# Substitutions in a nanobody designed against Drosophila ficolin-2-like

Target, Drosophila ficolin-2-like (possibly a single domain): MQQSIEEKNQQISKLQNDVKNCEVKLEALKEKPIIGCTSFGDDPGVHQISFSNYSFDAICDSETAGPGWTVIQQRINGKEDFNRNWTTYREGFGSFDGDFFLGLEKIHRLTRFKPHELYIYLEKFDGKIEYARYQQFAIAGESDEYKLSISGCSGNATDMLSKNNNNKKFSTYDRDNDGWNDGNCALKHLGGWWYSDRSSKLESHRDLEKWIKIPESISSIDKQ

Starting nanobody (VHH), numbered sequentially along the chain: QVQLVESVGGLVQPGDSLRLSCAASGPNFRFYSMAWFRQVPGKEREFVSHITGSGKTEYADSVEGRFTISRDSAKRTVYLQMNTLAPEDTAAYYCAATIRYSSRPYEPESYSSWGQGTLVTVSS

Predicted complex (target, then binder):
């Protein structure tokens, strides 16, 4: 009798775990985007990105690196102030006609469920064009301070991210999540970023553009 | 905010050709859809042609086969090549632009920026 009760209790615990795991998978499927920039192919411009219960506008770029890219940051006239607080970086700021940052929460939702690439296009002040492309790009949710996951750099620009910023949390002047014990990198460098410690890699926000591409092949989302 | 400047139009004879251009100021030309409209005094603006940032084109029935819209990203310019002009093509021609996708490119309300217009006269 005592062993039979113990066996039933072990079965109940296993079933409770199975239900929790299933509920997690169900909620993740509800966050899957329905319509992204890949749905608009060769129609560039501002489009609505749609999830089952959420949508937002974004620029779809079909020229710089091919079709299907979502512009997550643009610096083209230098008029937008990028020294913003946590809430503003979370929600996004700027204008599609000029400089903007899409918003950390939107970027998280884009990169949460699908494999993504990042394309960084740079036009330096002397007119020289450089780029960096990352095969893996995602950021975690706000509860993990939008922690950066990035790897697989190629292109002719210096790798600005994978060596120093991978697995780092996002910081703003009003929320210090960096590894610098005696200060705040975002306060020192006048902008939000995934700082390590005394990182000075975020020197200029001018002429920096970043893109997310949602790959068409998702058949390998076999992560349970 | 994109600014649009059309080329000088002209006075031509029936059967002549004329090419209009519209220069766009500012970055992000690749994201803009561009269009030409025309207006005869006392009438509503009439859709002429549309071109997306990727180069897809549309034409009003009245000009299809005679007019060609094109764009040059390096010069940030859109062109309207008007062939086989007739007196009914006499109008003020306006360049328009929008960064927003629209399923109704023939409607003036789809465009956020407009040029000042240029007069094309086809003598009778």
């Amino acid at each position: 009798m005592q062993q039979s009760i113990e066996e039933k209790n072990q079965q109940i615990s296993k079933l409770q775990n199975d239900v929790k795991n299933c509920e997690v998978k169900l909620e993740a499927l509800k966050e899957k985007p329905i319509i992204g920039c890949t749905s608009f192919g060769d129609d560039p411009g501002v489009h609505q990105i749609s999830f089952s219960n959420y949508s937002f506008d974004a620029i779809c770029d079909s020229e710089t690196a091919g079709p299907g890219w979502t512009v997550i940051q643009q610096r083209i006239n230098g008029k937008e102030d990028f020294n913003r607080n946590w809430t503003t970086y979370r929600e996004g700021f700027g204008s599609f006609d000029g400089d903007f940052f899409l918003g950390l929460e939107k970027i998280h939702r884009l990169t949460r469920f699908k494999p993504h690439e990042l394309y960084i296009y740079l036009e330096k002040f002397d007119g020289k064009i450089e780029y960096a492309r990352y095969q893996q790009f995602a950021i975690a949710g706000e509860s993990d301070e939008y922690k950066l996951s990035i790897s697989g750099c190629s292109g002719n620009a210096t790798d600005m991210l994978s060596k120093n910023n991978n697995n780092k949390k996002f910081s703003t002047y009003d929320r210090d999540n960096d590894g610098w014990n005696d200060g705040n990198c975002a306060l020192k460098h006048l902008g939000g970023w995934w700082y390590s410690d005394r990182s000075s890699k975020l020197e200029s926000h001018r002429d920096l553009e970043k893109w997310i591409k949602i790959p068409e092949s998702i058949s390998s989302i076999d992560k349970q | 905010q994109v600014q649009l400047v059309e080329s000088v139009g002209g006075l031509v004879q029936p059967g002549d050709s004329l090419r209009l251009s519209c220069a766009a100021s500012g970055p992000n030309f690749r994201f803009y859809s561009m269009a030409w409209f025309r207006q005869v005094p006392g009438k509503e603006r009439e859709f002429v042609s549309h071109i997306t940032g990727s180069g897809k084109t549309e034409y009003a029935d009245s000009v299809e086969g005679r007019f060609t819209i094109s764009r040059d990203s390096a010069k940030r310019t859109v062109y309207l090549q008007m062939n086989t002009l007739a007196p009914e093509d006499t109008a003020a021609y306006y360049c328009a632009a929008t960064i927003r996708y629209s399923s109704r490119p023939y409607e003036p309300e789809s465009y956020s920026s407009w040029g000042q217009g240029t007069l094309v006269t086809v003598s009778s």

All structures and effects on binding were predicted by computation rather than measured.

## 1. N28D/S54L/Y101F

In the starting nanobody, Asn28 (CDR1) hydrogen-bonded to target Gln74, and Ser54 (CDR2) to the backbone of target Asp42. Tyr101 (CDR3) paired its backbone with target Val46 and rested on His47. Replacing all three was expected to hurt greatly, so the starting design remained the current lead. No reliable binding mode emerged, and no single substitution could be blamed.

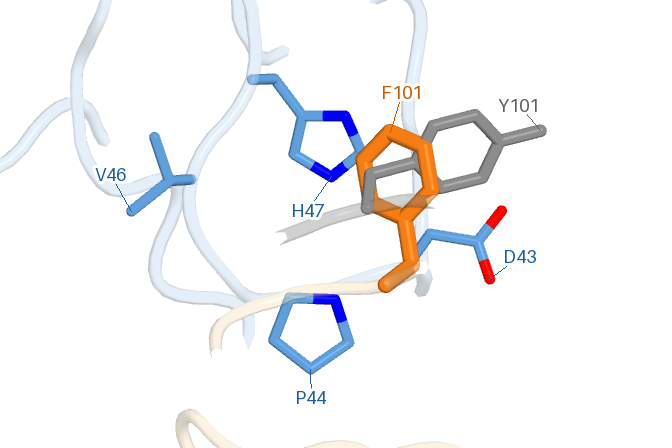
Y101F, overlaid on the earlier pose, with the old side chain gray, the new one orange and target Asp43, Pro44, Val46 and His47 blue. These views use one predicted model apiece and draw its polar contacts as dashes; the discussion ignores those that don't recur across predictions.

## 2. F31Y

Phe31 in CDR1 lay against target Ile59 and Asp61. Tyrosine was expected to help, and this variant became the current lead. Tyr31 kept that packing and added a hydrogen bond to Asp61, although binder Arg30 lost its bond to target Thr64. The hydroxylated ring probably suited a patch where a hydrophobic side chain adjoins a carboxylate.

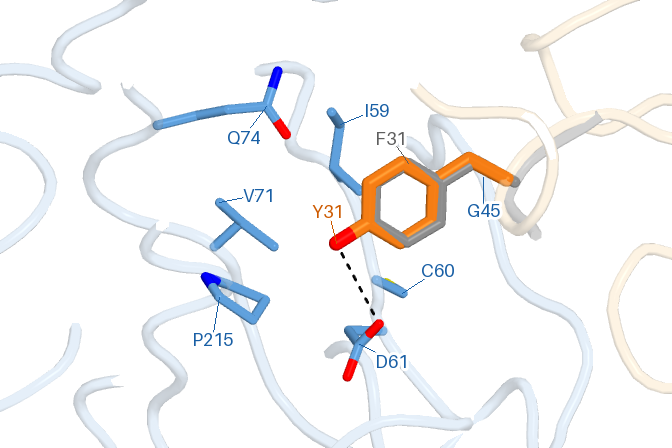
F31Y among target Ile59, Asp61, Val71 and Gln74.

## 3. P27Y/G53F/I99V

Pro27 (CDR1) contacted target Ile76, Gly53 (CDR2) grazed target Pro44 and Glu63, and Ile99 (CDR3) sat against target Val46 and Phe96. The combination was expected to hurt severely and was discarded. The nanobody could not be placed with confidence. The bulky rings may have crowded the interface, or valine may have underfilled it.

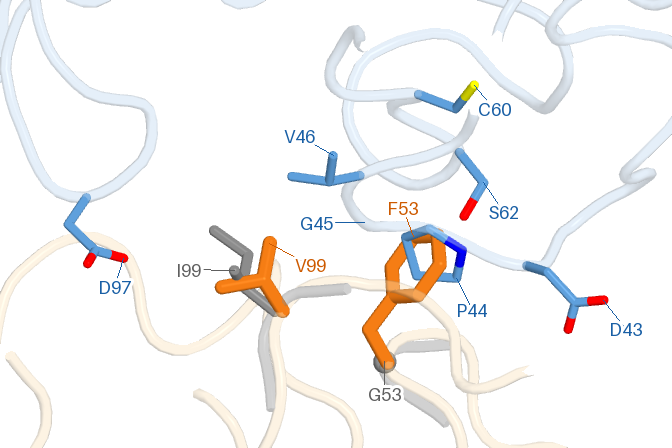
I99V and G53F, overlaid on the earlier pose, near target Pro44, Val46 and Asp97.

## 4. R30S

Arg30 in CDR1 formed a salt bridge with target Asp61 and leaned on Glu63. Little change was expected from serine, and the current lead stood. Ser30 stayed against Glu63 and hydrogen-bonded to it, perhaps offsetting the lost salt bridge. Binder Asn28 also lost a hydrogen bond to the backbone of target Phe96.

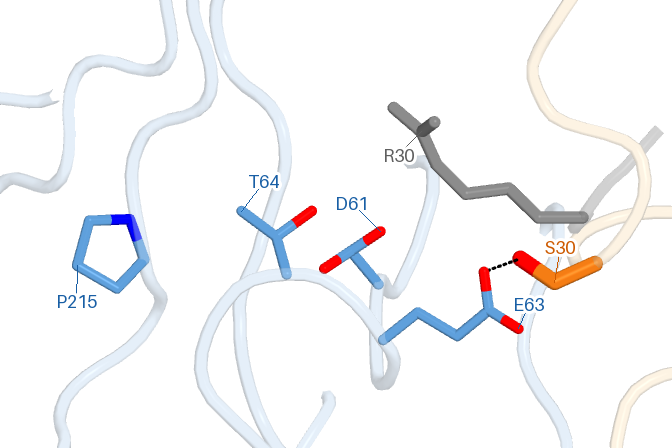
R30S beside target Asp61, Glu63 and Thr64.

## 5. T52S

Thr52 in CDR2 made only glancing contact with target Asp43. The substitution was expected to help and was carried forward. Ser52 touched Asp43 just as lightly, so the contacts did not explain the gain.

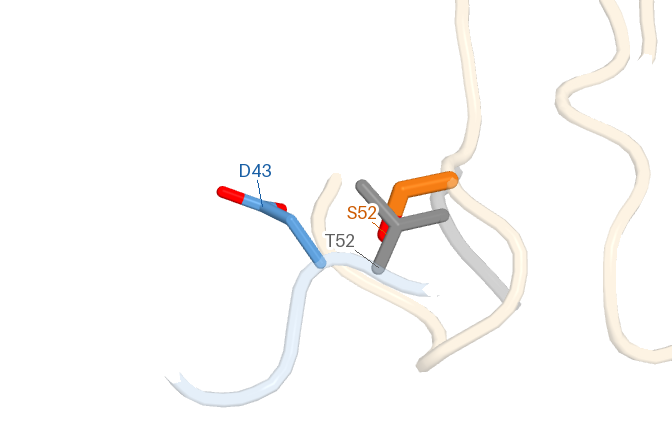
T52S next to target Asp43.

## 6. R30S/T98S/I99L

Arg30 still engaged target Asp61 and Glu63. In CDR3, Thr98 had no persistent contact, while Ile99 paired its backbone with target Val46 and lay against Val46 and Phe96. Together the substitutions were expected to help, and all three entered the current lead.

Leu99 preserved the isoleucine's contacts and also reached target Asp97. Ser30 again bonded to Glu63, and Ser98 stayed off the target. Binder Asn28 switched its hydrogen bond from the Phe96 backbone to target Gln74. Leucine's different branching may have fitted better, but this variant alone could not assign the credit.

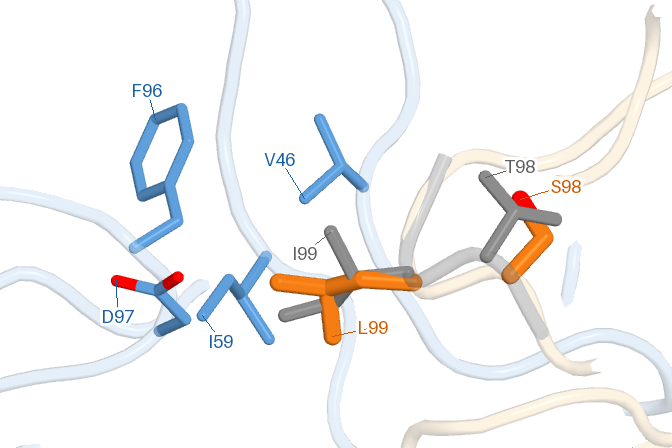
I99L and T98S with target Val46, Ile59, Phe96 and Asp97.

## 7. Y106E

Tyr106 in CDR3 had no lasting contact with the target. Glutamate was expected to make little difference and was not adopted. It too stayed clear of the target, which probably explained why the added charge was tolerated.

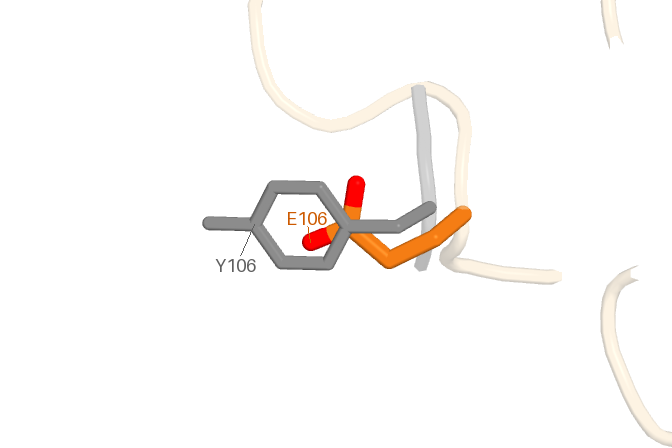
Y106E, with no target residue near enough to draw.

## 8. N28V/Y31M/R100Y

Asn28 bonded to target Gln74, and Tyr31 engaged target Ile59 and Asp61. Arg100 (CDR3) lay on target Val46 and formed a salt bridge with Asp57. This set was expected to hurt substantially and was dropped. The modelled complex was too uncertain to assign contacts. Each substitution removed a group that had made a polar interaction, so any of them could have contributed.

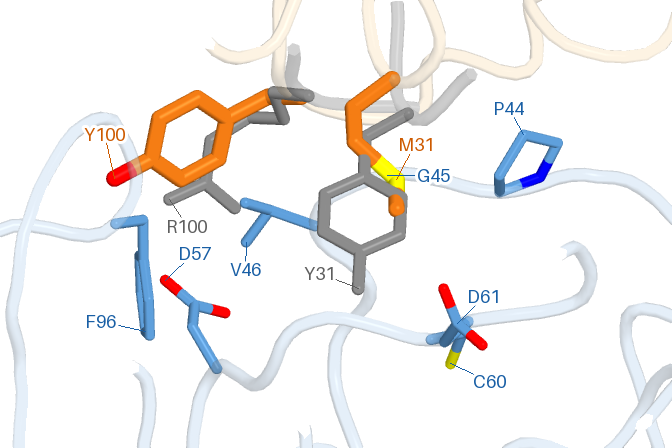
Y31M and R100Y near target Val46, Asp57, Asp61 and Phe96.

## 9. S54G/S103D/S110V

Ser54 bonded to the backbone of target Asp42 and touched Asp42 and Pro44, whereas Ser103 and Ser110 in CDR3 had no stable target partner. The expected effect was roughly neutral, leaving the current lead unchanged. Gly54 made a backbone hydrogen bond to target Asp43, possibly compensating for the serine's contacts and for binder Lys56 no longer resting on Asp42. Neither new CDR3 residue engaged the target.

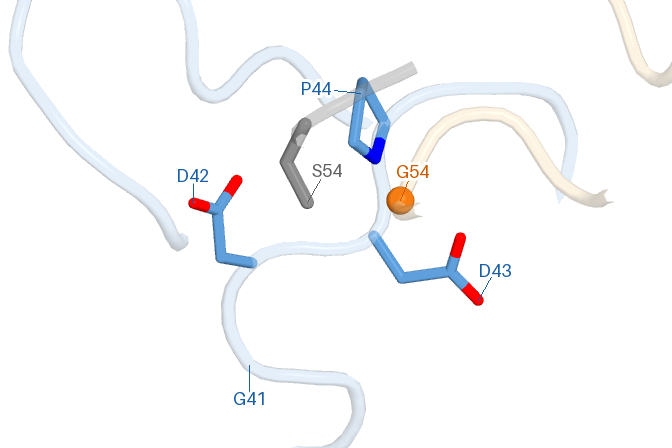
S54G beside target Gly41, Asp42, Asp43 and Pro44.

## 10. K56F

Lys56 in CDR2 lay along target Asp42 and formed a salt bridge with Asp43. Phenylalanine was expected to hurt badly, so lysine stayed. No dependable pose was found, plausibly because a nonpolar ring could not replace a positive charge beside these carboxylates.

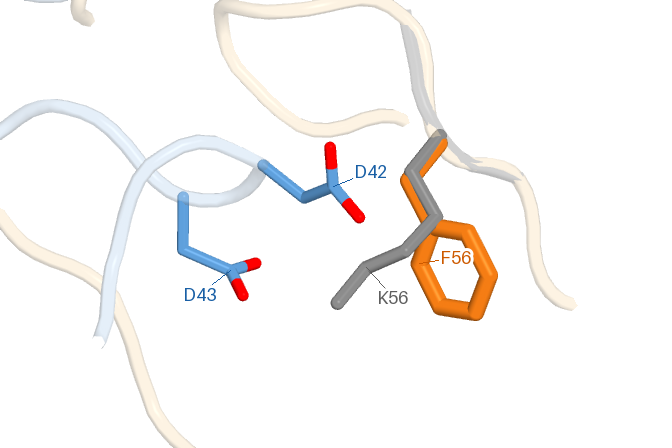
K56F, overlaid on the earlier pose, beside target Asp42 and Asp43.

## 11. E107L

Glu107 in CDR3 made no consistent target contact. Its replacement was expected to hurt and was not kept. Leu107 also stayed off the target, but binder Ser52 and Ser54 lost the hydrogen bonds they made to the target Asp42 backbone in the current lead. Binder Ser30 lost its packing against target Glu63, while binder Lys56 gained a salt bridge with Asp42. The effect appeared indirect, perhaps arising from loop conformation.

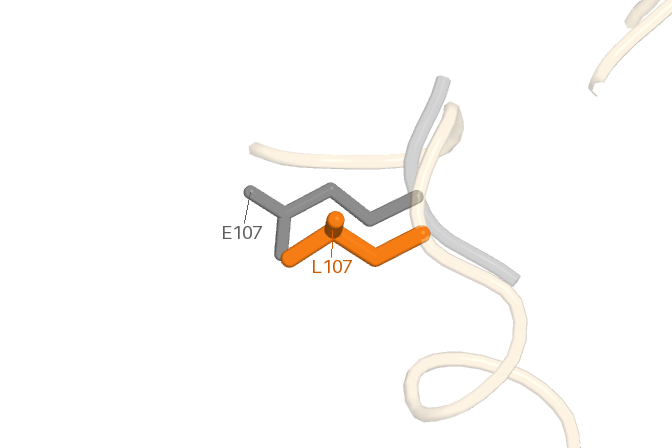
E107L, with no target residue within drawing range.

## 12. L99I

Leu99 contacted target Val46, Phe96 and Asp97. Restoring isoleucine was expected to hurt greatly, and leucine was retained. Ile99 kept the backbone bond and hydrophobic contacts but missed Asp97. In CDR2, Ser52 lost its bond to target Asp42, and Lys56 its salt bridge to target Asp43. This reversion isolated the value of leucine in the current lead and suggested that shape mattered beyond hydrophobicity.

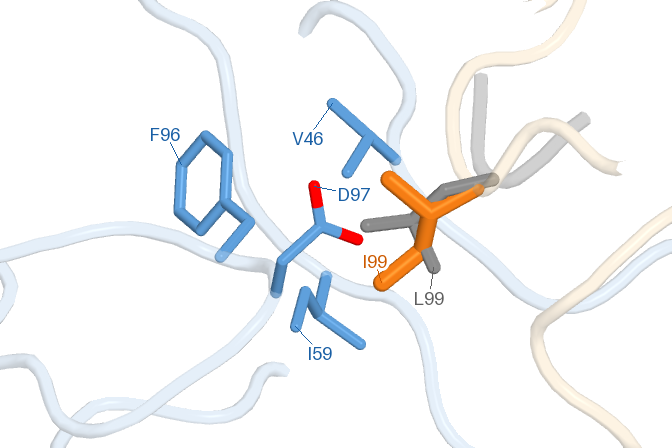
L99I against target Val46, Ile59, Phe96 and Asp97.

## 13. P105V

Pro105 in CDR3 lacked a regular partner on the target. Valine, expected to hurt, was not carried forward. It gained no contact, while binder Ser52 and Lys56 lost their interactions with the target's Asp42–Asp43 loop. Proline's rigid ring may have held CDR3 in a shape that seated the whole nanobody.

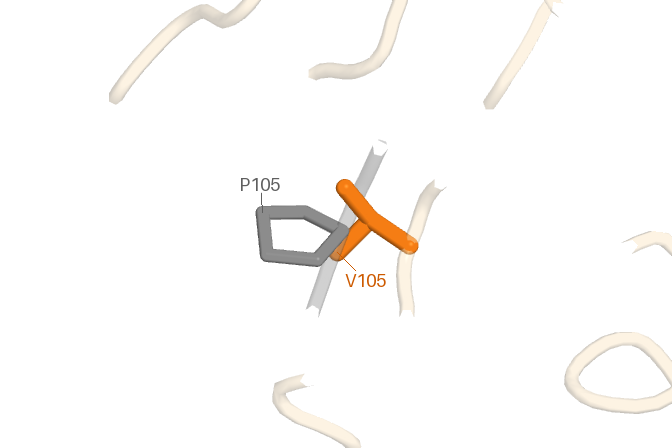
P105V, with no target residue close enough to show.

## 14. K56I

Lys56, the partner of target Asp42 and Asp43, was next changed to isoleucine. This was expected to hurt considerably, and the current lead was kept. Ile56 made no stable target contact, and binder Ser52 lost its bond to Asp42. With aromatic and aliphatic replacements both disfavored, the missing positive charge was the likeliest cause.

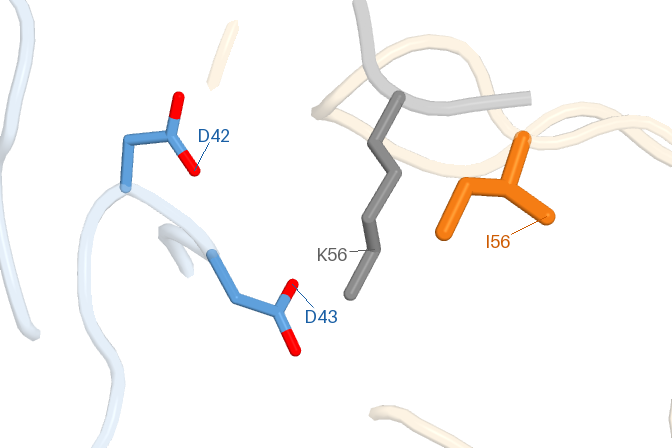
K56I near target Asp42 and Asp43.

## 15. Y101F

Tyr101 rested on target Asp43 and His47 and paired its backbone with Val46. Removing its hydroxyl was expected to hurt sharply, so tyrosine remained. Phe101 kept the Val46 and His47 contacts but lost Asp43, and binder Ser52, Ser54 and Lys56 each lost an interaction with target Asp42. The hydroxyl probably helped hold this acidic loop against CDR2, and its loss may also have contributed in variant 1.

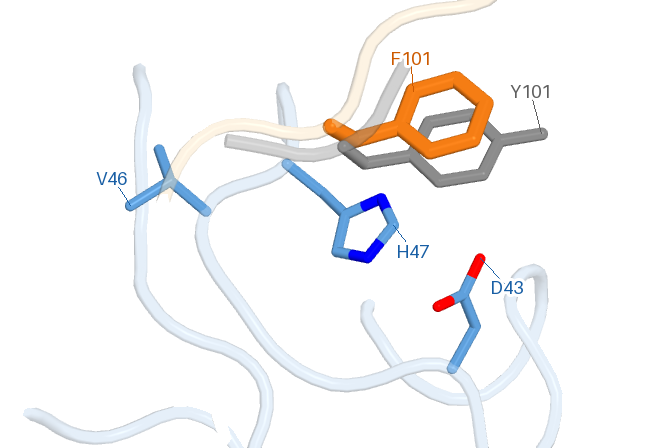
Y101F with target Asp43, Val46 and His47.

## 16. L99Y

Leu99, which lay against target Val46, Phe96 and Asp97, was replaced by tyrosine. The larger residue was expected to hurt greatly and was rejected. Tyr99 retained the backbone bond and the Asp97 contact but no longer packed against Val46 or Phe96. Binder Ser52 and Lys56 also lost their hold on the acidic loop. The ring was probably too bulky for the space that leucine filled.

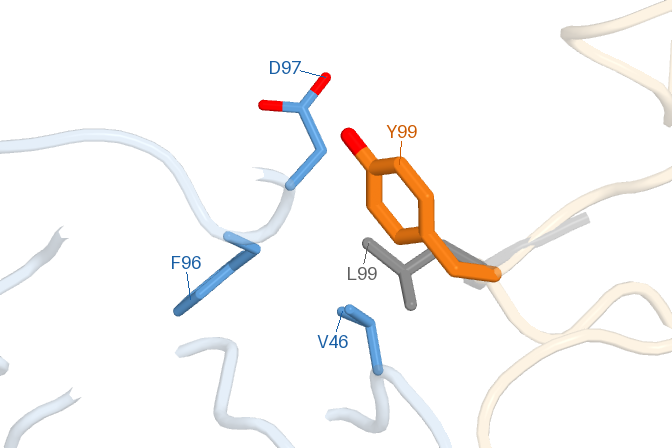
L99Y beside target Val46, Phe96 and Asp97.

## Final design and target preferences

The best design carried R30S/F31Y/T52S/T98S/I99L. It had a confidently modelled interface and was predicted to bind far better than the starting nanobody.

Final sequence: QVQLVESVGGLVQPGDSLRLSCAASGPNFSYYSMAWFRQVPGKEREFVSHISGSGKTEYADSVEGRFTISRDSAKRTVYLQMNTLAPEDTAAYYCAASLRYSSRPYEPESYSSWGQGTLVTVSS

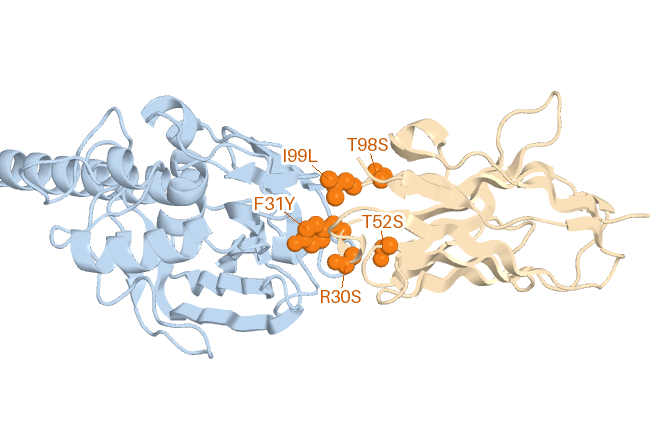
The final complex, with the target pale blue, the binder pale orange and side chains that differ from the start as orange spheres.

The predictions favored a CDR3 whose backbone paired with target Val46 through binder positions 99 and 101. Leucine suited position 99, reaching target Val46, Phe96 and Asp97, and tyrosine suited 101, against target Asp43 and His47. Between them, Arg100 formed a salt bridge with target Asp57, although it was never varied alone.

In CDR2, the predictions favored a positively charged lysine at 56, facing target Asp42 and Asp43, and serine over threonine at 52. In CDR1, they favored tyrosine at 31, with a ring for target Ile59 and a hydroxyl for Asp61. Position 30 accepted either arginine or serine.

The changes to avoid, by these predictions, were hydrophobic residues at 56, isoleucine or tyrosine at 99, and loss of the hydroxyl at 101. Lack of contact did not always make a binder position free to change: Tyr106 tolerated glutamate, but the hydrophobic replacements of Pro105 and Glu107 were expected to hurt.